The surface that this minibinder covered on the chi subunit of DNA polymerase III, from Pseudomonadota, consisted largely of loops and the helix beside them. It offered aromatic and other nonpolar side chains, exposed backbone and a few charged groups. All structures and binding effects described here were computed, and none was measured.

Target sequence: MTTIDFYFNAPDRLQVACRLAGKAHAQRKRLLIYAPQADTAQGIDRLLWTWPATGFVPHCFAHDALAQETPVLIASDALIPEAGELLLNLDERCPPHFERFERLLEVVGQDDDARREGRERYRYYRDRGYPIRNHDLTAREKTGGE

Starting binder sequence: HLTRREKREIADIERVVQEYHANFRNRREALGASDLSVGEKKAEVARIKREQGEAIEHLGEMAKGNPGAELYYLSFKEFVAHNTEFLDAIIAAS

A model of the two together, with the target as the first chain:
């Protein structure tokens, strides 16, 4: 059964996502980033290449020729593999087919809309009996935990 | 099933890529935060672009015959494409 890791109070959702991707890569875990909105997908792609804190994280879009060989993928449209290790949600909705993954990583920003949307996703997972682990990012901790 | 040699080659190219990546990223950040003249910024961008090309050639040689190492080489080329766009934007804004 998929385990849900909820990272609350992210000062910057995309920067936290980059740190989580860096950690996943250091652990040799395969990661799919769900980012169906084009500007979000482009934003995380640029940050993964250029953000000083993440180090070098090999990645591509799920539709690219190297996708099967690449440990970190961005899905900008419909998902998805038949099974997977890590799924990271950068949308306001629950990702379709998240139950095919061992772990789902949720990141919730600090603004009121993000908090409201995050509570709706949290309730959805809780009401369906998924195990949830909570990570509060309110402290100055910058790793995003795990 | 990777050989000991192939594993070592992957570890080596990963380390070298991390060093190149950090170098070019840090110089881009420093350039963006600097009070250098447009001419001085252009000179540094030209140096970075030349060194990125040299790094790509070096990584290509390191990656030959090892698909796991080639992942780092090909991914680094994507980084260079994006970093170059960033460098050009810094100049355009100057």
């Amino acid at each position: 059964m998929t385990t849900i890791d909820f990272y609350f109070n992210a000062p910057d959702r995309l920067q936290v996502a980059c740190r989580l991707a860096g950690k996943a890569h250091a652990q040799r875990k395969r990661l799919l980033i769900y980012a169906p909105q084009a500007d979000t997908a482009q934003g995380i792609d640029r940050l993964l290449w250029t953000w000083p804190a993440t180090g070098f994280v090999p990645h591509c879009f799920a539709h690219d020729a190297l996708a099967q060989e690449t440990p970190v993928l961005i899905a900008s449209d419909a998902l998805i593999p038949e099974a997977g290790e890590l799924l990271l949600n950068l949308d306001e909705r629950c990702p379709p087919h998240f139950e095919r993954f061992e772990r789902l990583l949720e990141v919730v920003g600090q603004d009121d809309d993000a908090r409201r949307e995050g509570r709706e996703r949290y309730r959805y997972y809780r009401d369906r009996g998924y195990p949830i682990r909570n990570h509060d990012l309110t402290a100055r901790e910058k790793t995003g935990g795990e | 099933h990777l050989t000991r040699r192939e594993k070592r080659e992957i570890a080596d190219i990963e380390r070298v890529v991390q060093e190149y990546h950090a170098n070019f990223r840090n110089r881009r950040e420093a350039l963006g935060a600097s009070d250098l003249s447009v001419g001085e910024k252009k000179a540094e961008v030209a140096r970075i672009k030349r060194e990125q090309g040299e790094a790509i050639e070096h990584l290509g040689e390191m990656a030959k015959g090892n698909p796991g190492a080639e992942l780092y080489y090909l991914s680094f080329k994507e980084f260079v494409a994006h970093n170059t766009e960033f460098l050009d934007a810094i100049i355009a804004a100057s």

The binder met this surface with its first and third helices. Each round mutated the incumbent, the best design so far.

Round 1 introduced Glu14 to Gln and Ser75 to Glu, which were predicted to lower binding. Glu14, on the first helix, had formed a salt bridge with target Arg28, while Ser75, on the third, had rested against target Trp49, Phe56 and Pro58. The variant could not be placed reliably and was dropped. Losing the charge pair or putting a charge among nonpolar rings could each have been responsible.

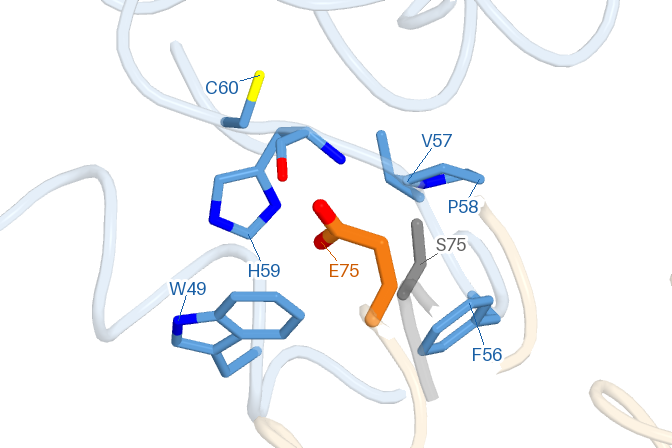
Ser75 to Glu beside target Trp49, Phe56 and Pro58, with the old side chain in gray, the new one in orange and target residues in blue. These views use one predicted model apiece and draw its polar contacts as dashes; some don't hold up in repeat predictions, and the text doesn't count them.

In round 2, what Gln18 to His and Ser75 to Val did to predicted binding was weaken it. Gln18, on the first helix, had lain against target Phe56 and hydrogen-bonded to its backbone. No dependable pose emerged, and the two effects could not be separated.

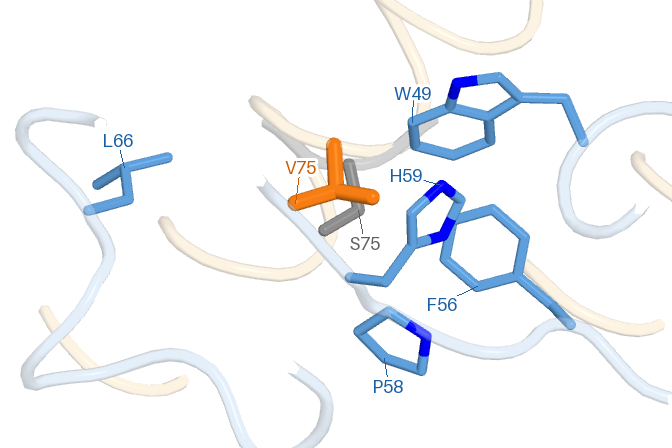
Ser75 to Val, with target Trp49, Phe56, Pro58 and Leu66.

Taken as a pair, Glu14 to His and Tyr72 to Trp appeared to disfavor modelled binding in round 3. Histidine removed the negative charge facing target Arg28, and tryptophan enlarged a third-helix ring seated on target Phe56 and Pro58. Either might have hurt, but the new pose was uncertain. The starting design remained the incumbent.

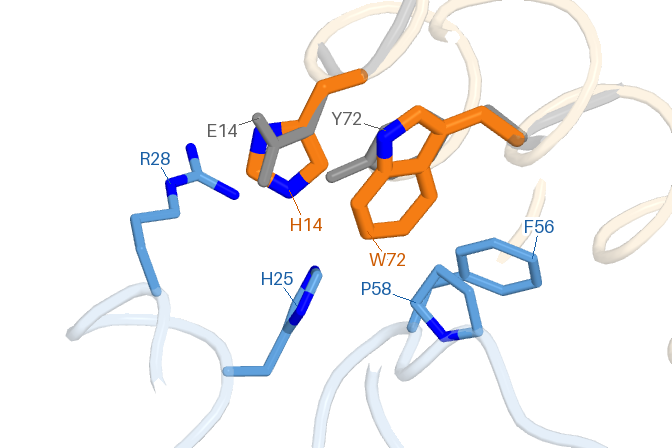
Tyr72 to Trp and Glu14 to His, laid onto the earlier design's pose near target His25, Arg28, Phe56 and Pro58.

With Gln18 to Asn and Phe86 to Glu in round 4, predicted binding improved. Phe86, on the third helix, had simply leaned on target Thr50. Glutamate kept that contact and added a hydrogen bond to it, along with a salt bridge to target Arg46. The shorter Asn18 only grazed target Phe56, and binder Arg28 stopped packing against target Thr50. The new charge pair seemed the likelier benefit, though neither mutation was tested alone. Both were carried forward.

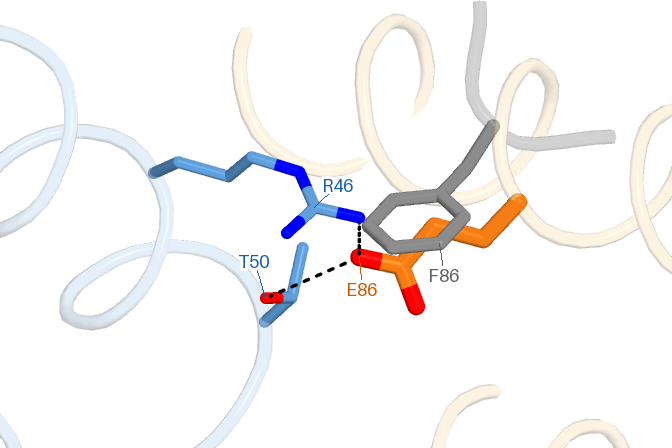
Phe86 to Glu, with target Arg46 and Thr50.

Introducing Asn18 to Met in round 5 was predicted to lower binding. Like asparagine, methionine scarcely reached target Phe56, so it may have given up a polar amide without gaining useful nonpolar contact. Asn18 stayed.

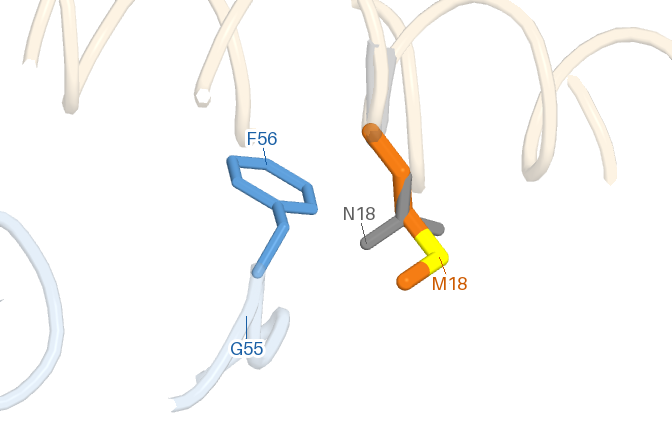
Asn18 to Met, with target Gly55 and Phe56.

The effect of Ser75 to Leu in round 6 was to strengthen computed binding, and it entered the incumbent. Serine had touched target Trp49, Phe56 and Pro58, whereas leucine settled against Trp49 and Pro58. Binder Leu71 shifted from target Pro58 and Thr70 to Leu66, and binder Arg28 regained its packing against target Thr50. Leucine probably filled this nonpolar site better than a small hydroxyl could. It also reaches farther and suits a helix better than the valine tried earlier.

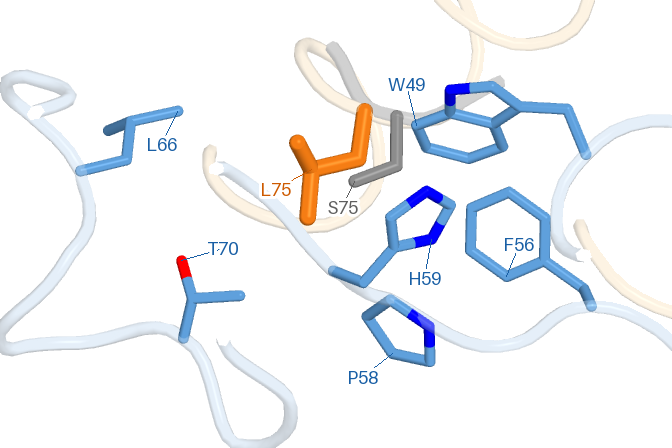
Ser75 to Leu among target Trp49, Phe56, Pro58 and Leu66.

Taken on its own in round 7, Glu14 to Trp appeared to disfavor predicted binding strongly, and it was rejected. A bulky, neutral ring could not replace the salt bridge to target Arg28, and the variant had no trustworthy pose. This suggested that losing Glu14 had also contributed in rounds 1 and 3.

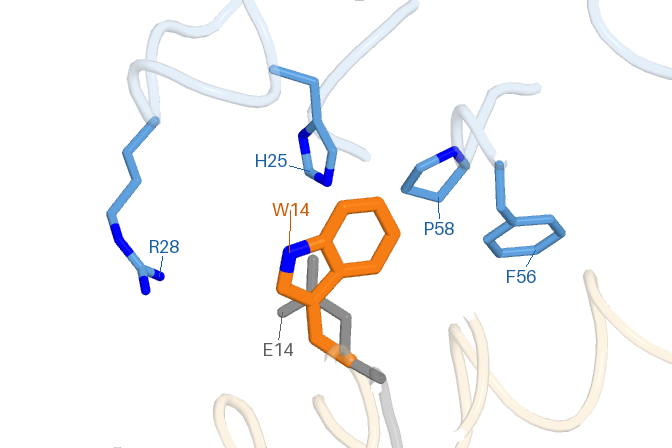
Glu14 to Trp, with target His25, Arg28, Phe56 and Pro58.

With Val17 to Ile and Glu86 to Asn in round 8, modelled binding weakened sharply. On the first helix, isoleucine lay against target Phe56 as valine had. Asn86 lost the salt bridge to target Arg46 and only brushed Thr50. Binder Asn18 gained a hydrogen bond to the backbone of target Phe56, while binder Glu29 left target Pro52. The lost charge was a plausible cause, although extra bulk at position 17 could not be excluded. Neither mutation was kept.

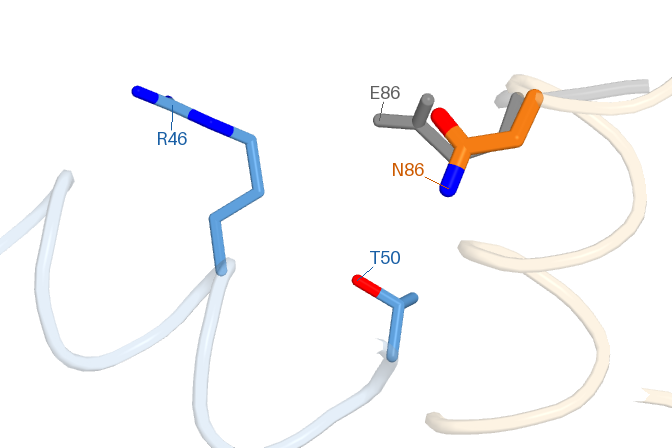
Glu86 to Asn, with target Arg46 and Thr50.

Introducing Asn18 to Trp in round 9 was predicted to lower binding greatly, so the incumbent stood. Asparagine had skimmed target Phe56, and the much larger indole made only glancing contact with Gly55 and Phe56. Together with the methionine result, this suggested that the position offered little for a large hydrophobic group to cover.

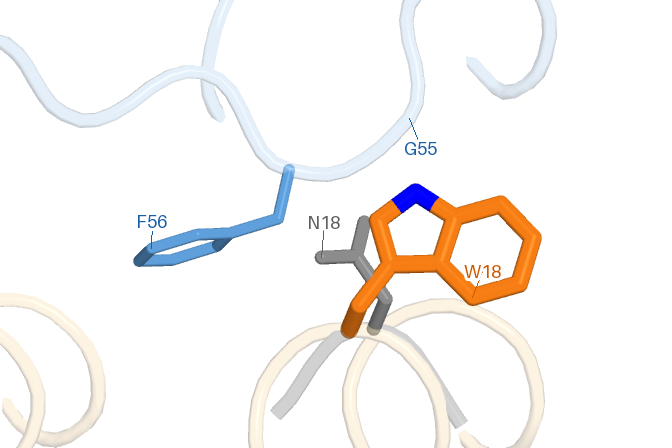
Asn18 to Trp, with target Gly55 and Phe56.

What Tyr72 to Ala did to computed binding in round 10 was weaken it severely, leaving no reliable pose. In the incumbent, the tyrosine touched target Phe56 and Pro58 only lightly, so its contacts did not explain the size of the loss. Its ring may have supported neighboring interface side chains. Tyr72 was retained.

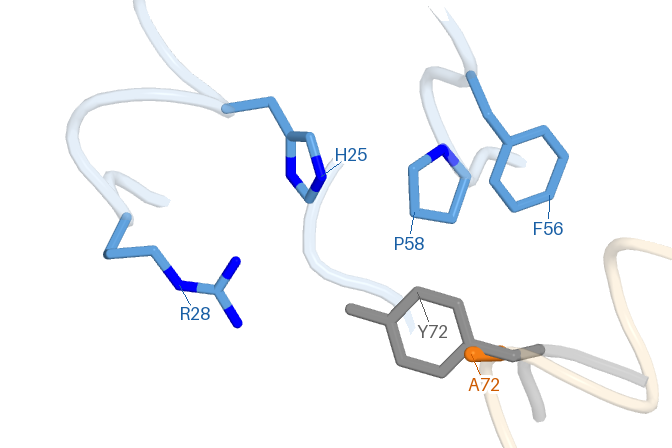
Tyr72 to Ala, with target His25, Arg28, Phe56 and Pro58.

Taken alone, Glu78 to Arg appeared to favor modelled binding in round 11 and was adopted. This third-helix position still lay against target Trp49, but now also formed a salt bridge with target Asp64. Reversing the charge presumably suited that acidic neighbor, while arginine's long stem preserved the packing. Elsewhere, binder Asn18 gained a hydrogen bond to the backbone of target Phe56, and binder Arg25 and His82 came against target Thr50. Binder Arg25 lost its hydrogen bond to the backbone of target Pro52, and binder Arg28 released target Thr50.

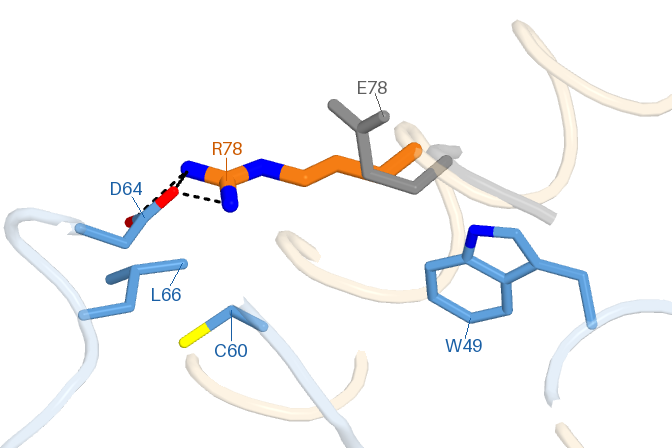
Glu78 to Arg, with target Trp49, Cys60, Asp64 and Leu66.

With Arg25 to Val in round 12, predicted binding improved, giving a new incumbent. On the first helix, arginine had rested on target Thr50 and Pro52, whereas valine met Thr50 and Ala53. Binder Leu71 picked up contact with target Leu66, and binder His82 left target Thr50. Since arginine's backbone hydrogen bond was already gone, a compact nonpolar group may have fitted this loop at less cost than a long, flexible, charged one.

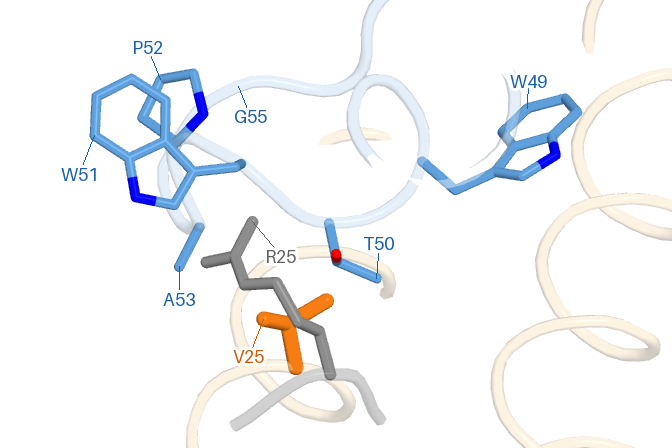
Arg25 to Val beside target Thr50, Pro52 and Ala53.

Introducing Pro67 to Ser in round 13 was predicted to leave binding essentially intact. Neither residue made lasting contact with the target from the start of the third helix, which was consistent with a neutral result. The incumbent kept its proline.

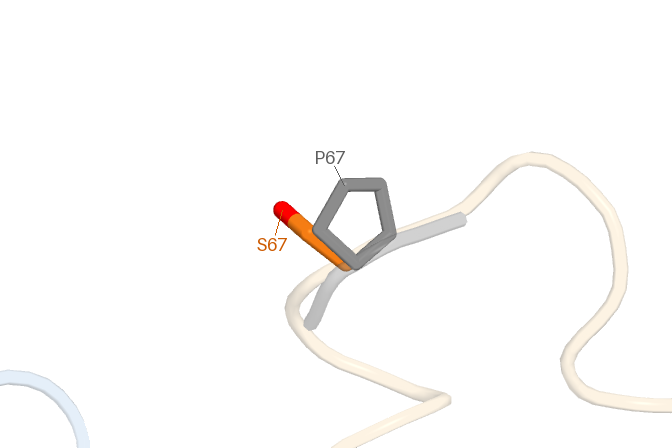
Pro67 to Ser, with no target residue near enough to be drawn.

In round 14, the effect of Glu14 to Pro was to weaken computed binding, and it was discarded. Glutamate had held both a hydrogen bond to target His25 and the salt bridge to target Arg28. Proline made no consistent contact and could also have strained the helix. A new hydrogen bond from binder Tyr72 to target His25 apparently did not compensate.

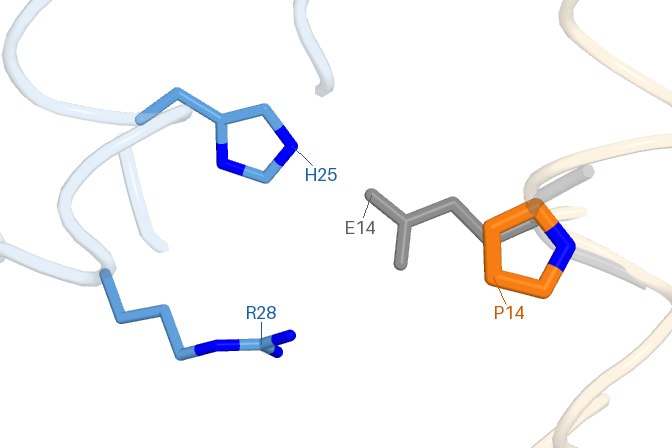
Glu14 to Pro, with target His25 and Arg28.

Taken together, Val17 to Ala and Leu75 to His appeared to disfavor predicted binding heavily in round 15. Alanine still touched target Phe56. Leucine had by then covered target Phe56, Pro58 and Leu66, whereas histidine met Pro58, Cys60, Leu66 and Thr70, hydrogen-bonding to Thr70 and the His59 backbone. Binder Leu71 moved from target Leu66 to Thr70, binder Tyr72 replaced Glu14 as the partner of target His25, and binder Arg78 lost its bridge to target Asp64. Burying a polar ring, disturbing its neighbors or shrinking residue 17 may have outweighed the added contacts. The incumbent was unchanged.

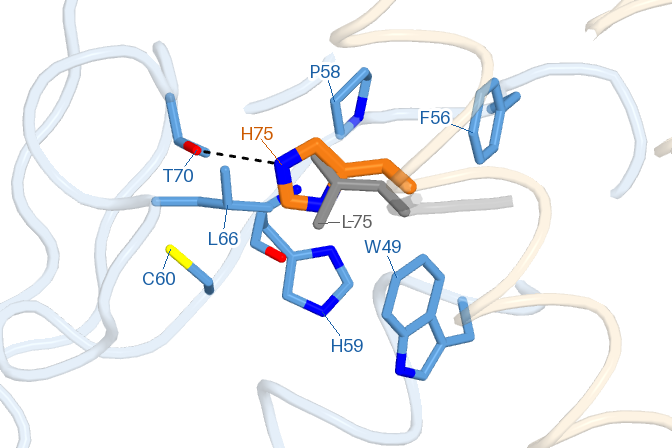
Leu75 to His among target Phe56, Pro58, His59, Cys60, Leu66 and Thr70.

With Asn26 to Tyr and Glu29 to Ile in round 16, modelled binding improved, and both were kept. On the first helix, Asn26 had hardly reached target Ala53, and Glu29 had only skimmed Thr50 and Ala53. Tyrosine now pressed against target Ala53 and isoleucine against target Trp51, while binder Arg28 gained a hydrogen bond to target Thr50. Fuller nonpolar coverage of the loop probably helped, but the share due to each mutation was unknown.

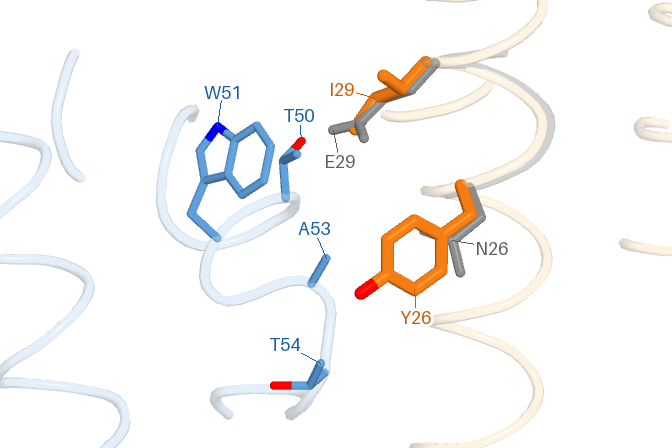
Glu29 to Ile and Asn26 to Tyr, with target Thr50, Trp51, Ala53 and Thr54.

This incumbent was the best of the series, with a confidently modelled interface and far better predicted binding than the start. It differed by carrying Asn18, Val25, Tyr26, Ile29, Leu75, Arg78 and Glu86.

Final binder sequence: HLTRREKREIADIERVVNEYHANFVYRRIALGASDLSVGEKKAEVARIKREQGEAIEHLGEMAKGNPGAELYYLLFKRFVAHNTEELDAIIAAS

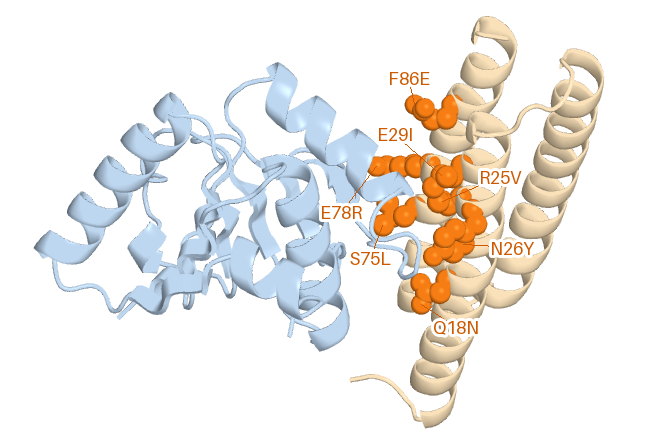
The whole final complex, with the target in pale blue, the binder in pale orange and side chains that differ from the start as orange spheres.

The predictions favored a nonpolar center over target Trp49, Phe56, Pro58 and Leu66, supplied by binder Val17, Tyr72, Leu75 and Phe79 and flanked by Leu71 and Leu74. Along the target stretch from Thr50 to Ala53, they favored a compact valine at binder position 25 and the pairing of Tyr26 with Ile29. Exposed target backbone was met by the small amide of binder Asn18 and by His21, which was never varied. Around the edge, the preferred charges were complementary: binder Glu14 faced target Arg28, binder Arg78 faced target Asp64, and binder Glu85 and Glu86 faced target Arg46.

The predictions went against replacing the binder's acid at position 14, stripping the ring from 72 or placing large hydrophobic groups at 18. Less certainly, because these mutations came in pairs, they also disfavored removing the acid at 86, resizing Val17, enlarging Tyr72, or putting glutamate, valine or histidine at 75.